# Mutating a helical minibinder against an Enterococcus glyoxalase family protein

The target was a glyoxalase family protein from Enterococcus, possibly a single domain of it.

Target sequence: MNHIEIYVANLANTVQFYHWLLVCNLEFELDTHWVNGVTFRQGDCYLVFVEVAKEKQSMGYNRTHIGLNHLAFWATSRLKVDQIHDQLTIMNPTTLLYDQLYPFAGGQNQYAVYFEDPDRIKLEVVAV

Starting binder, 69 residues: DDKEFDKLSKKVNRLLTRLKEKGLEEEYRKMEIILIKIPQMFYLPPEKRAELLEEIKEGIKEKEEILSQ

The predicted pose of the binder on its target:
């Protein structure tokens, strides 16, 4: 995988959220940050987030429609998954998904936390 | 700058792991709150951004001292 580019409603919210998730927790680096976008990098793979004009935002994102259902990231350990879960309960517990099944919402062989980003894009952080 | 905050976030992460391993739950929680604050740097005015940077550095120093005991 070289990169994924995602359109978002509010770059400020996106940058703060993904810096927390990717840089503070998952060993990504902030690569570039310009007026309408941001890039986060881990090795040769990168994620691009671009803010779109307000008139293009009326339909929003819906993960149950044809398209992206969710993104999943590797955590380095089960402890890191627990750390992210704890941080979400402090920051914004309403973004947590399937929390009554935590940490096995994806099955007994997947130690994972599921949550939403600011645009309600579903995310998963998983360890073996 | 952004690179300094990235370096400090890595130090905070290592401390969180060490604090949890030693069962230091109160100190873990304090450092966790500092980690959550780091992304605010993108939208804080320069004076407040400098204050945040010092808060992170002082938190790191305090926890390193506790872990050295």

The site lay mainly on two helical stretches of the target, one bearing Gln16, His19, Trp20 and Cys24, the other running from Leu79 to Met91, with Leu30 contributed by a strand. The binder met it with its first two helices. All structures and binding effects here were computed, and none was measured. Each mutant was made from and compared with the baseline, the best binder up to that point.

## 1. Ile36Thr

Ile36Thr was likely, relative to the starting baseline, highly detrimental to binding. On binder helix 2, isoleucine had rested against target Gln87, Ile90 and Met91. Threonine lost Ile90, suggesting that a smaller, polar side chain covered this largely hydrophobic patch poorly.

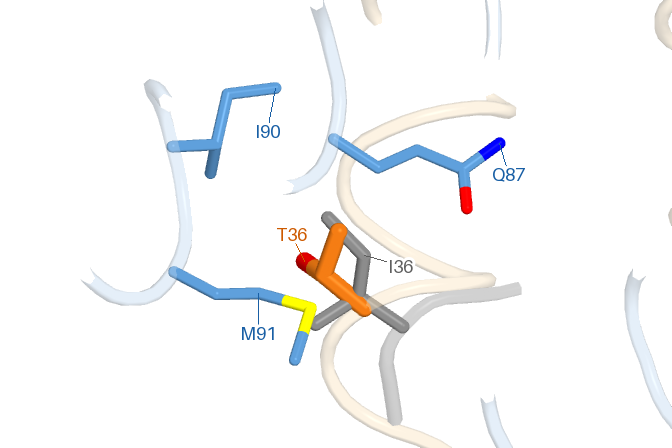
Ile36Thr, with the old side chain in gray, the new one in orange, and target Gln87, Ile90 and Met91 in blue. Dashes in these pictures mark polar contacts in a single prediction; the description keeps to bonds found in a majority of the models.

## 2. Asp6Met and Glu32Ser

Asp6Met with Glu32Ser was predicted to enhance affinity greatly, and this mutant became the baseline. On helix 1, position 6 exchanged target His19 and Val23 for Glu29. On helix 2, serine removed a negative charge beside target Asp86, which gained a hydrogen bond from binder Tyr28. Relief of repulsion was a plausible cause, though neither mutation was tested alone.

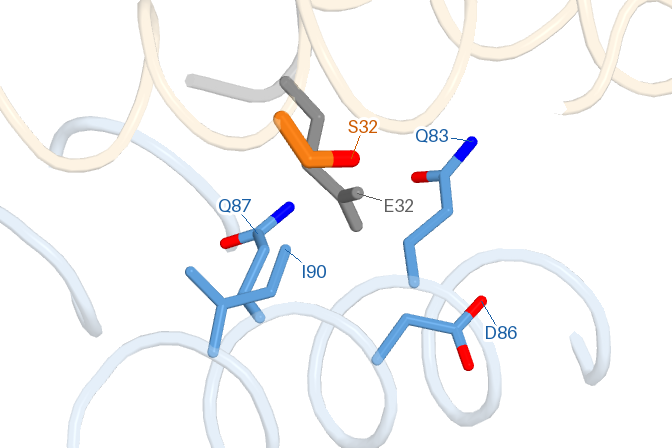
Glu32Ser with target Gln83, Asp86, Gln87 and Ile90.

## 3. Tyr43Leu

Here is what Tyr43Leu did to this binder: it raised predicted affinity, and it was carried forward. This helix 2 tyrosine had touched target Ala12 and Gln16 and hydrogen-bonded to the Ala12 backbone. Leucine kept only Gln16, so the contacts did not explain the gain.

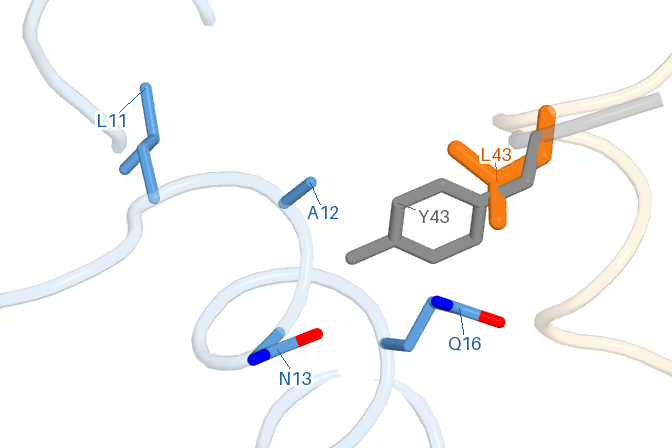
Tyr43Leu with target Leu11, Ala12, Asn13 and Gln16.

## 4. Leu35Val

Given Leu35Val, the binder was expected to bind far worse. Leucine had reached from helix 2 to target Cys24, whereas valine met target Gln87, and binder Pro39 also lost Cys24. The shorter, beta-branched side chain probably lacked the necessary reach.

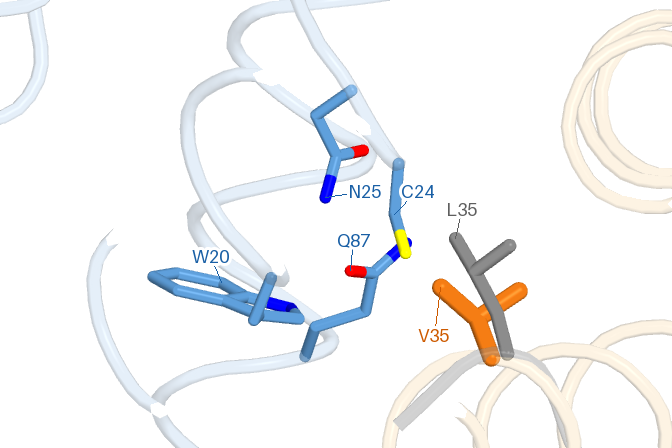
Leu35Val with target Trp20, Cys24, Asn25 and Gln87.

## 5. Ile36Leu

Ile36Leu was likely detrimental to binding, relative to the baseline. Leucine retained target Gln87, Ile90 and Met91 and added Trp20, but binder Pro39 lost target His19 and Cys24. Different branching may have disturbed the seating of helix 2, even with hydrophobicity preserved.

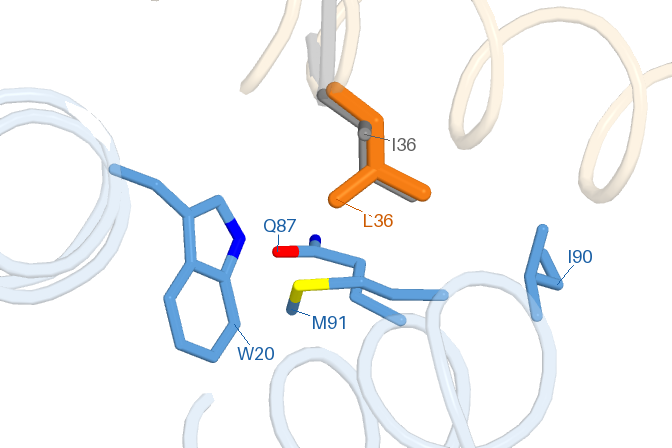
Ile36Leu with target Trp20, Gln87, Ile90 and Met91.

## 6. Ile33Tyr and Gln40Val

Ile33Tyr with Gln40Val, both on helix 2, was predicted to reduce affinity. Isoleucine had leaned on target Ile90, which tyrosine only grazed. Position 40 stayed at the margin of target Gln16, while binder Leu43 lost that residue. Looser packing at either spot could have contributed.

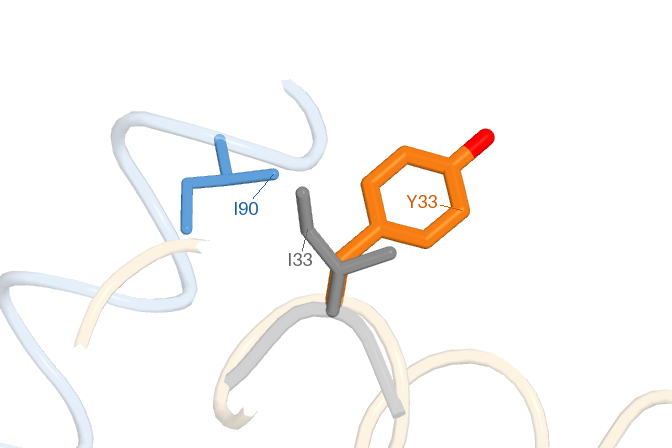
Ile33Tyr with target Ile90.

## 7. Pro39Tyr and Leu43Tyr

Pro39Tyr and Leu43Tyr together lowered predicted affinity sharply, and the mutant could not be placed reliably on the target. The helix 2 proline had nestled among target Gln16, His19, Trp20 and Cys24. Because an earlier baseline had accommodated Tyr43, crowding by the new ring at 39 was the likelier problem.

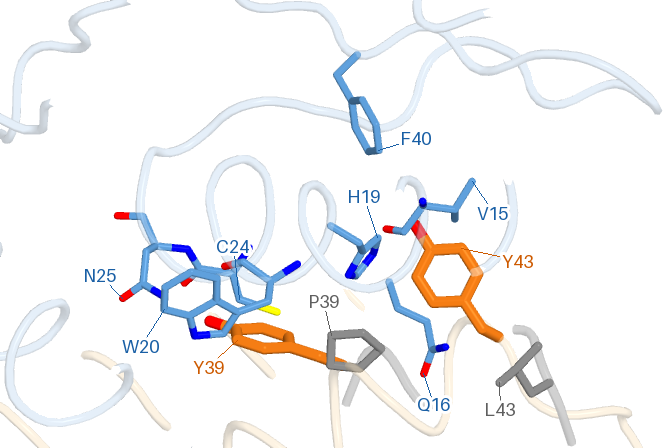
Pro39Tyr and Leu43Tyr laid onto the earlier design's pose, with target Gln16, His19, Trp20 and Cys24.

## 8. Arg29Leu and Gln40His

With Arg29Leu and Gln40His on helix 2, the binder was expected to bind worse. Histidine gained packing and a hydrogen bond with target Gln16, but binder Leu43 lost its contact there. Leucine at 29 also gave up most of arginine's contact with target Ile90. The new bond apparently did not compensate.

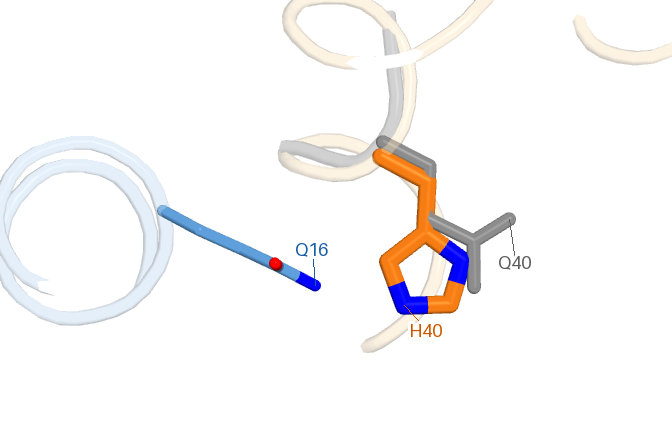
Gln40His with target Gln16.

## 9. Leu16Tyr

Leu16Tyr was likely, relative to the baseline, very detrimental to binding. The helix 1 leucine had only skimmed target Gln83 and Gln87. Tyrosine lay against Gln83 and hydrogen-bonded to target Asp86, while binder Tyr28 lost those same interactions. Despite other new contacts, the ring seemed to compete with a useful neighbor.

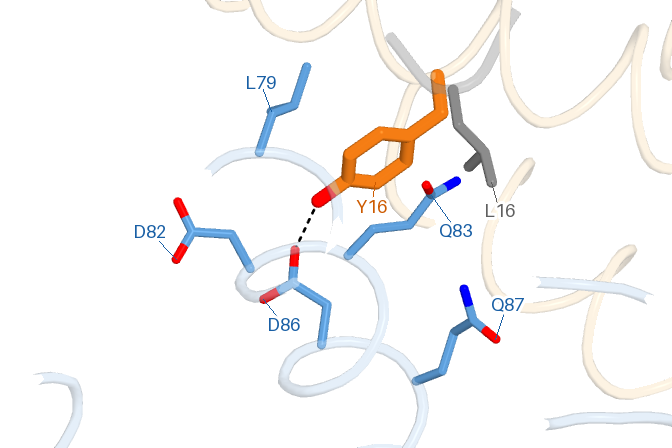
Leu16Tyr with target Leu79, Asp82, Gln83, Asp86 and Gln87.

## 10. Asn13Leu and Leu16Asn

Asn13Leu with Leu16Asn was predicted to reduce affinity compared with the baseline. On helix 1, Asn13 had hydrogen-bonded to target Lys80 and the backbone of target Cys24. Leucine's side chain could form neither bond and rested on target Asn25. A new bond from binder Asn16 to target Gln83 appeared insufficient in exchange.

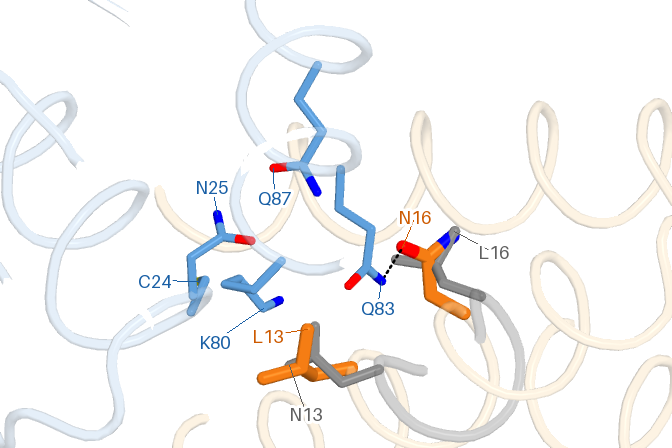
Asn13Leu and Leu16Asn with target Cys24, Asn25, Lys80 and Gln83.

## 11. Ile36Tyr

The effect of Ile36Tyr on this binder was to lower computed affinity. Tyrosine kept target Met91, reached Trp20 and hydrogen-bonded to Asn92, but left Gln87 and Ile90. The long, flat ring probably fitted poorly where isoleucine had sat.

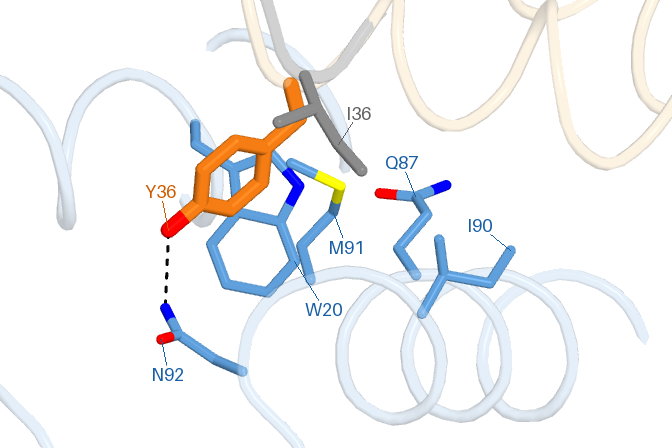
Ile36Tyr with target Trp20, Gln87, Ile90, Met91 and Asn92.

## 12. Tyr28Thr and Ser32Ala

Given Tyr28Thr and Ser32Ala, the binder was expected to bind much worse. The helix 2 tyrosine had covered target Gln83 and Asp86 and hydrogen-bonded to the latter, whereas threonine made no lasting contact. Position 32 remained peripheral, so the missing tyrosine was the likelier cause, although it was not isolated.

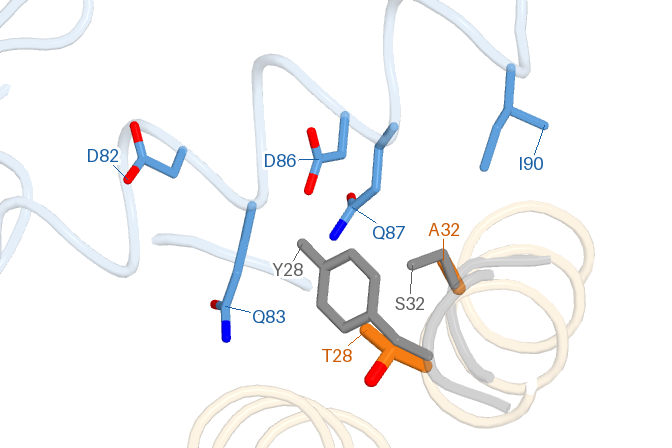
Tyr28Thr and Ser32Ala with target Gln83, Asp86, Gln87 and Ile90.

## 13. Ile38Phe and Gln40Ser

Ile38Phe with Gln40Ser was likely detrimental to binding. On helix 2, phenylalanine met target Cys24 as isoleucine had, and serine, like glutamine, only brushed target Gln16. Binder Pro39 lost Cys24, but the contacts otherwise offered little explanation.

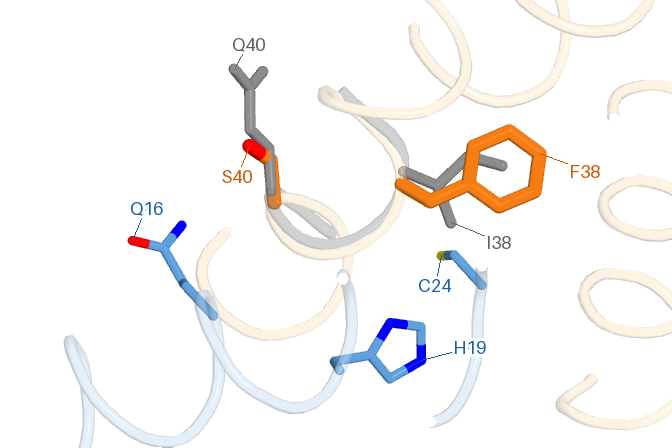
Ile38Phe and Gln40Ser with target Gln16, His19 and Cys24.

## 14. Leu35Gln and Pro39Gly

Leu35Gln with Pro39Gly was predicted to enhance affinity, and both mutations entered the baseline. Glutamine kept target Cys24 and added Gln87. Glycine traded proline's packing for a backbone hydrogen bond to target His19, and binder Gln40 gained a hydrogen bond to target Gln16. Removing proline may have let helix 2 settle differently, but the credit could not be divided.

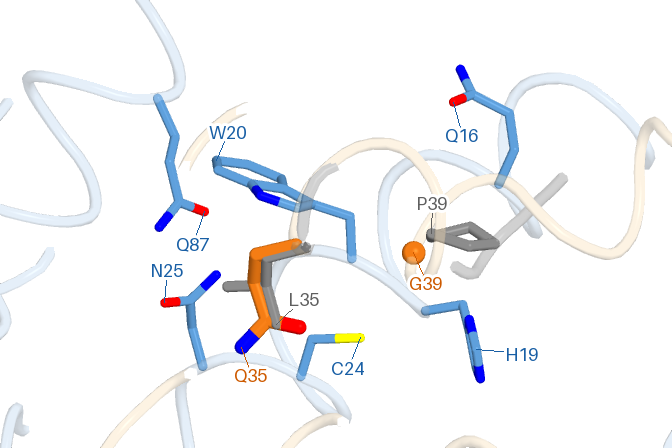
Pro39Gly and Leu35Gln with target Gln16, His19, Trp20, Cys24 and Gln87.

## 15. Phe42His and Leu43Met

Here is what Phe42His and Leu43Met did: they left predicted affinity about unchanged, and the baseline stood. On helix 2, histidine kept target His19 but lost Val15 and Leu30, while methionine preserved leucine's contact with target Gln16. Binder Gln40 also lost its hydrogen bond. The contacts did not show why these losses were tolerated.

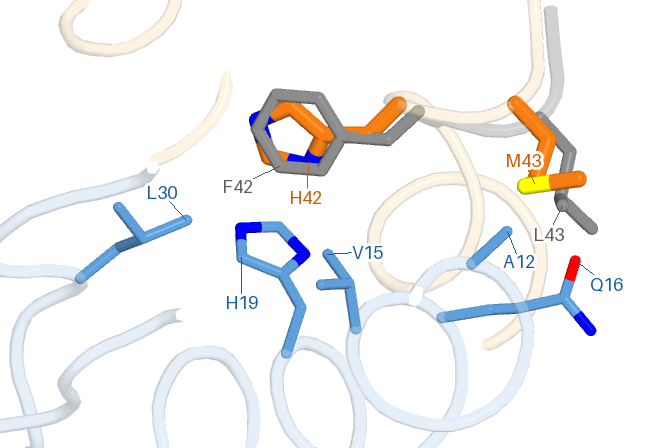
Phe42His and Leu43Met with target Val15, Gln16, His19 and Leu30.

## 16. Leu16Ile and Ile38Leu

With Leu16Ile and Ile38Leu, the binder was expected to bind worse. Position 16 gained packing against target Gln83, while position 38 loosened from target Cys24. Binder Met6 lost target His19 and Val23, and binder Lys20 lost its salt bridge to target Asp86. These losses may have outweighed gains elsewhere.

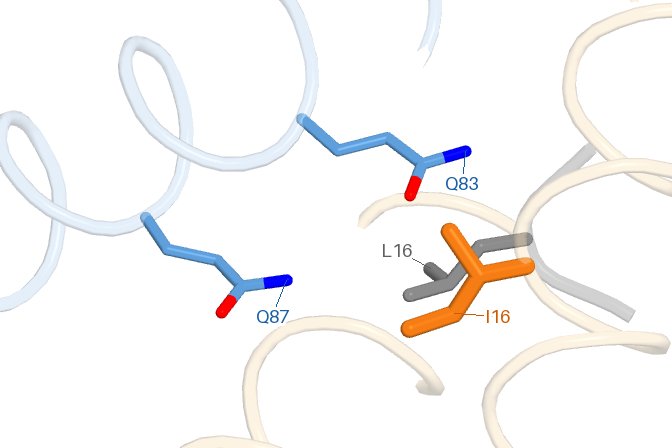
Leu16Ile with target Gln83 and Gln87.

## 17. Ile36Phe and Leu43Met

Ile36Phe with Leu43Met was likely, relative to the baseline, detrimental to binding. Like tyrosine before it, phenylalanine met target Trp20 and Met91 while abandoning Gln87 and Ile90. Methionine kept target Gln16 and added Ala12. The recurring pattern suggested a poor aromatic fit at 36.

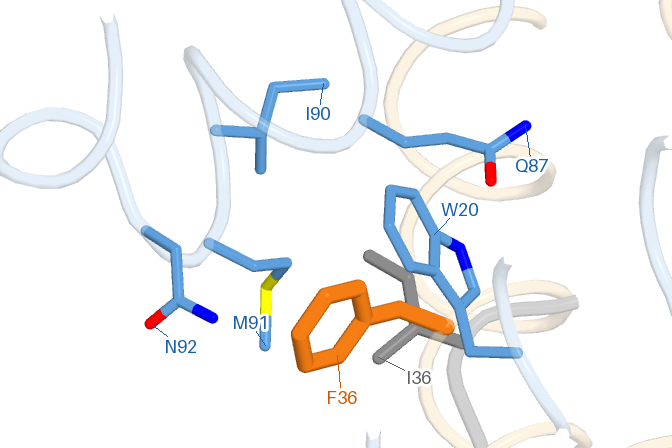
Ile36Phe with target Trp20, Gln87, Ile90, Met91 and Asn92.

## 18. Ile36Ala and Leu43Glu

Ile36Ala with Leu43Glu was predicted to reduce affinity severely. Alanine retained only target Met91, and glutamate scarcely reached target Ala12 and Gln16. The bond from binder Gly39 to target His19 and the salt bridge to target Asp86 also disappeared. Removing hydrophobic bulk at both positions probably loosened the wider interface.

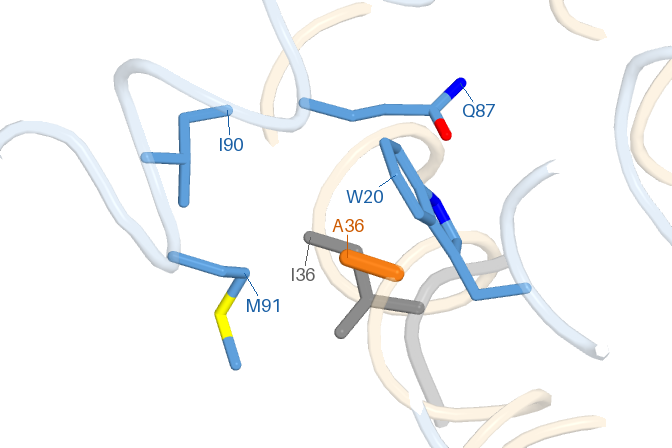
Ile36Ala with target Trp20, Gln87, Ile90 and Met91.

## The final design and what the predictions favored

The best design was mutant 14, carrying Asp6Met, Glu32Ser, Leu35Gln, Pro39Gly and Tyr43Leu. It was predicted to bind far better than the start, with a confidently modelled interface.

Final sequence: DDKEFMKLSKKVNRLLTRLKEKGLEEEYRKMSIIQIKIGQMFLLPPEKRAELLEEIKEGIKEKEEILSQ

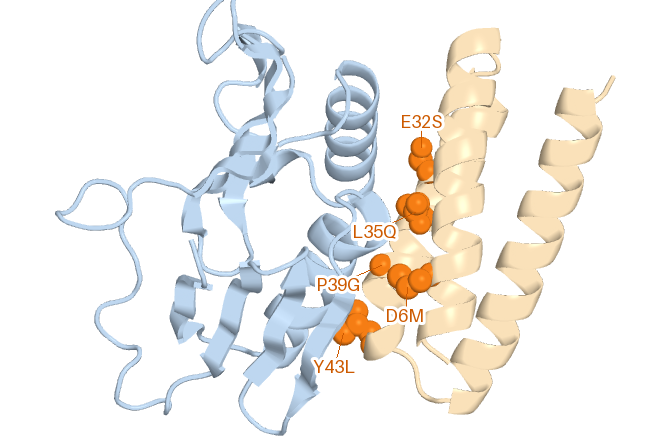
The final complex, with the target in pale blue, the binder in pale orange, and side chains that differ from the start as orange spheres.

The predictions most consistently favored isoleucine at binder position 36, against target Gln87, Ile90 and Met91. Leucine and aromatic variants fared worse, and those with small side chains far worse. Around target Asp86, they favored binder Tyr28 as a hydrogen-bonding ring, Lys20 as a complementary charge and a small, neutral residue at 32.

Near target Cys24, the favored binder had a hydrogen-bonding asparagine at 13, a side chain with the reach of leucine or glutamine at 35, and isoleucine at 38. Facing target Gln16 and His19, it had a compact residue at 39, glutamine at 40, a ring at 42 and leucine at 43, although histidine and methionine together served about as well at the last two. Many of these preferences rested on paired mutations and remained tentative.

The predictions argued against a negative charge beside target Asp86, bulky rings at binder positions 16 and 39, and new hydrogen bonds that displaced well-placed neighbors.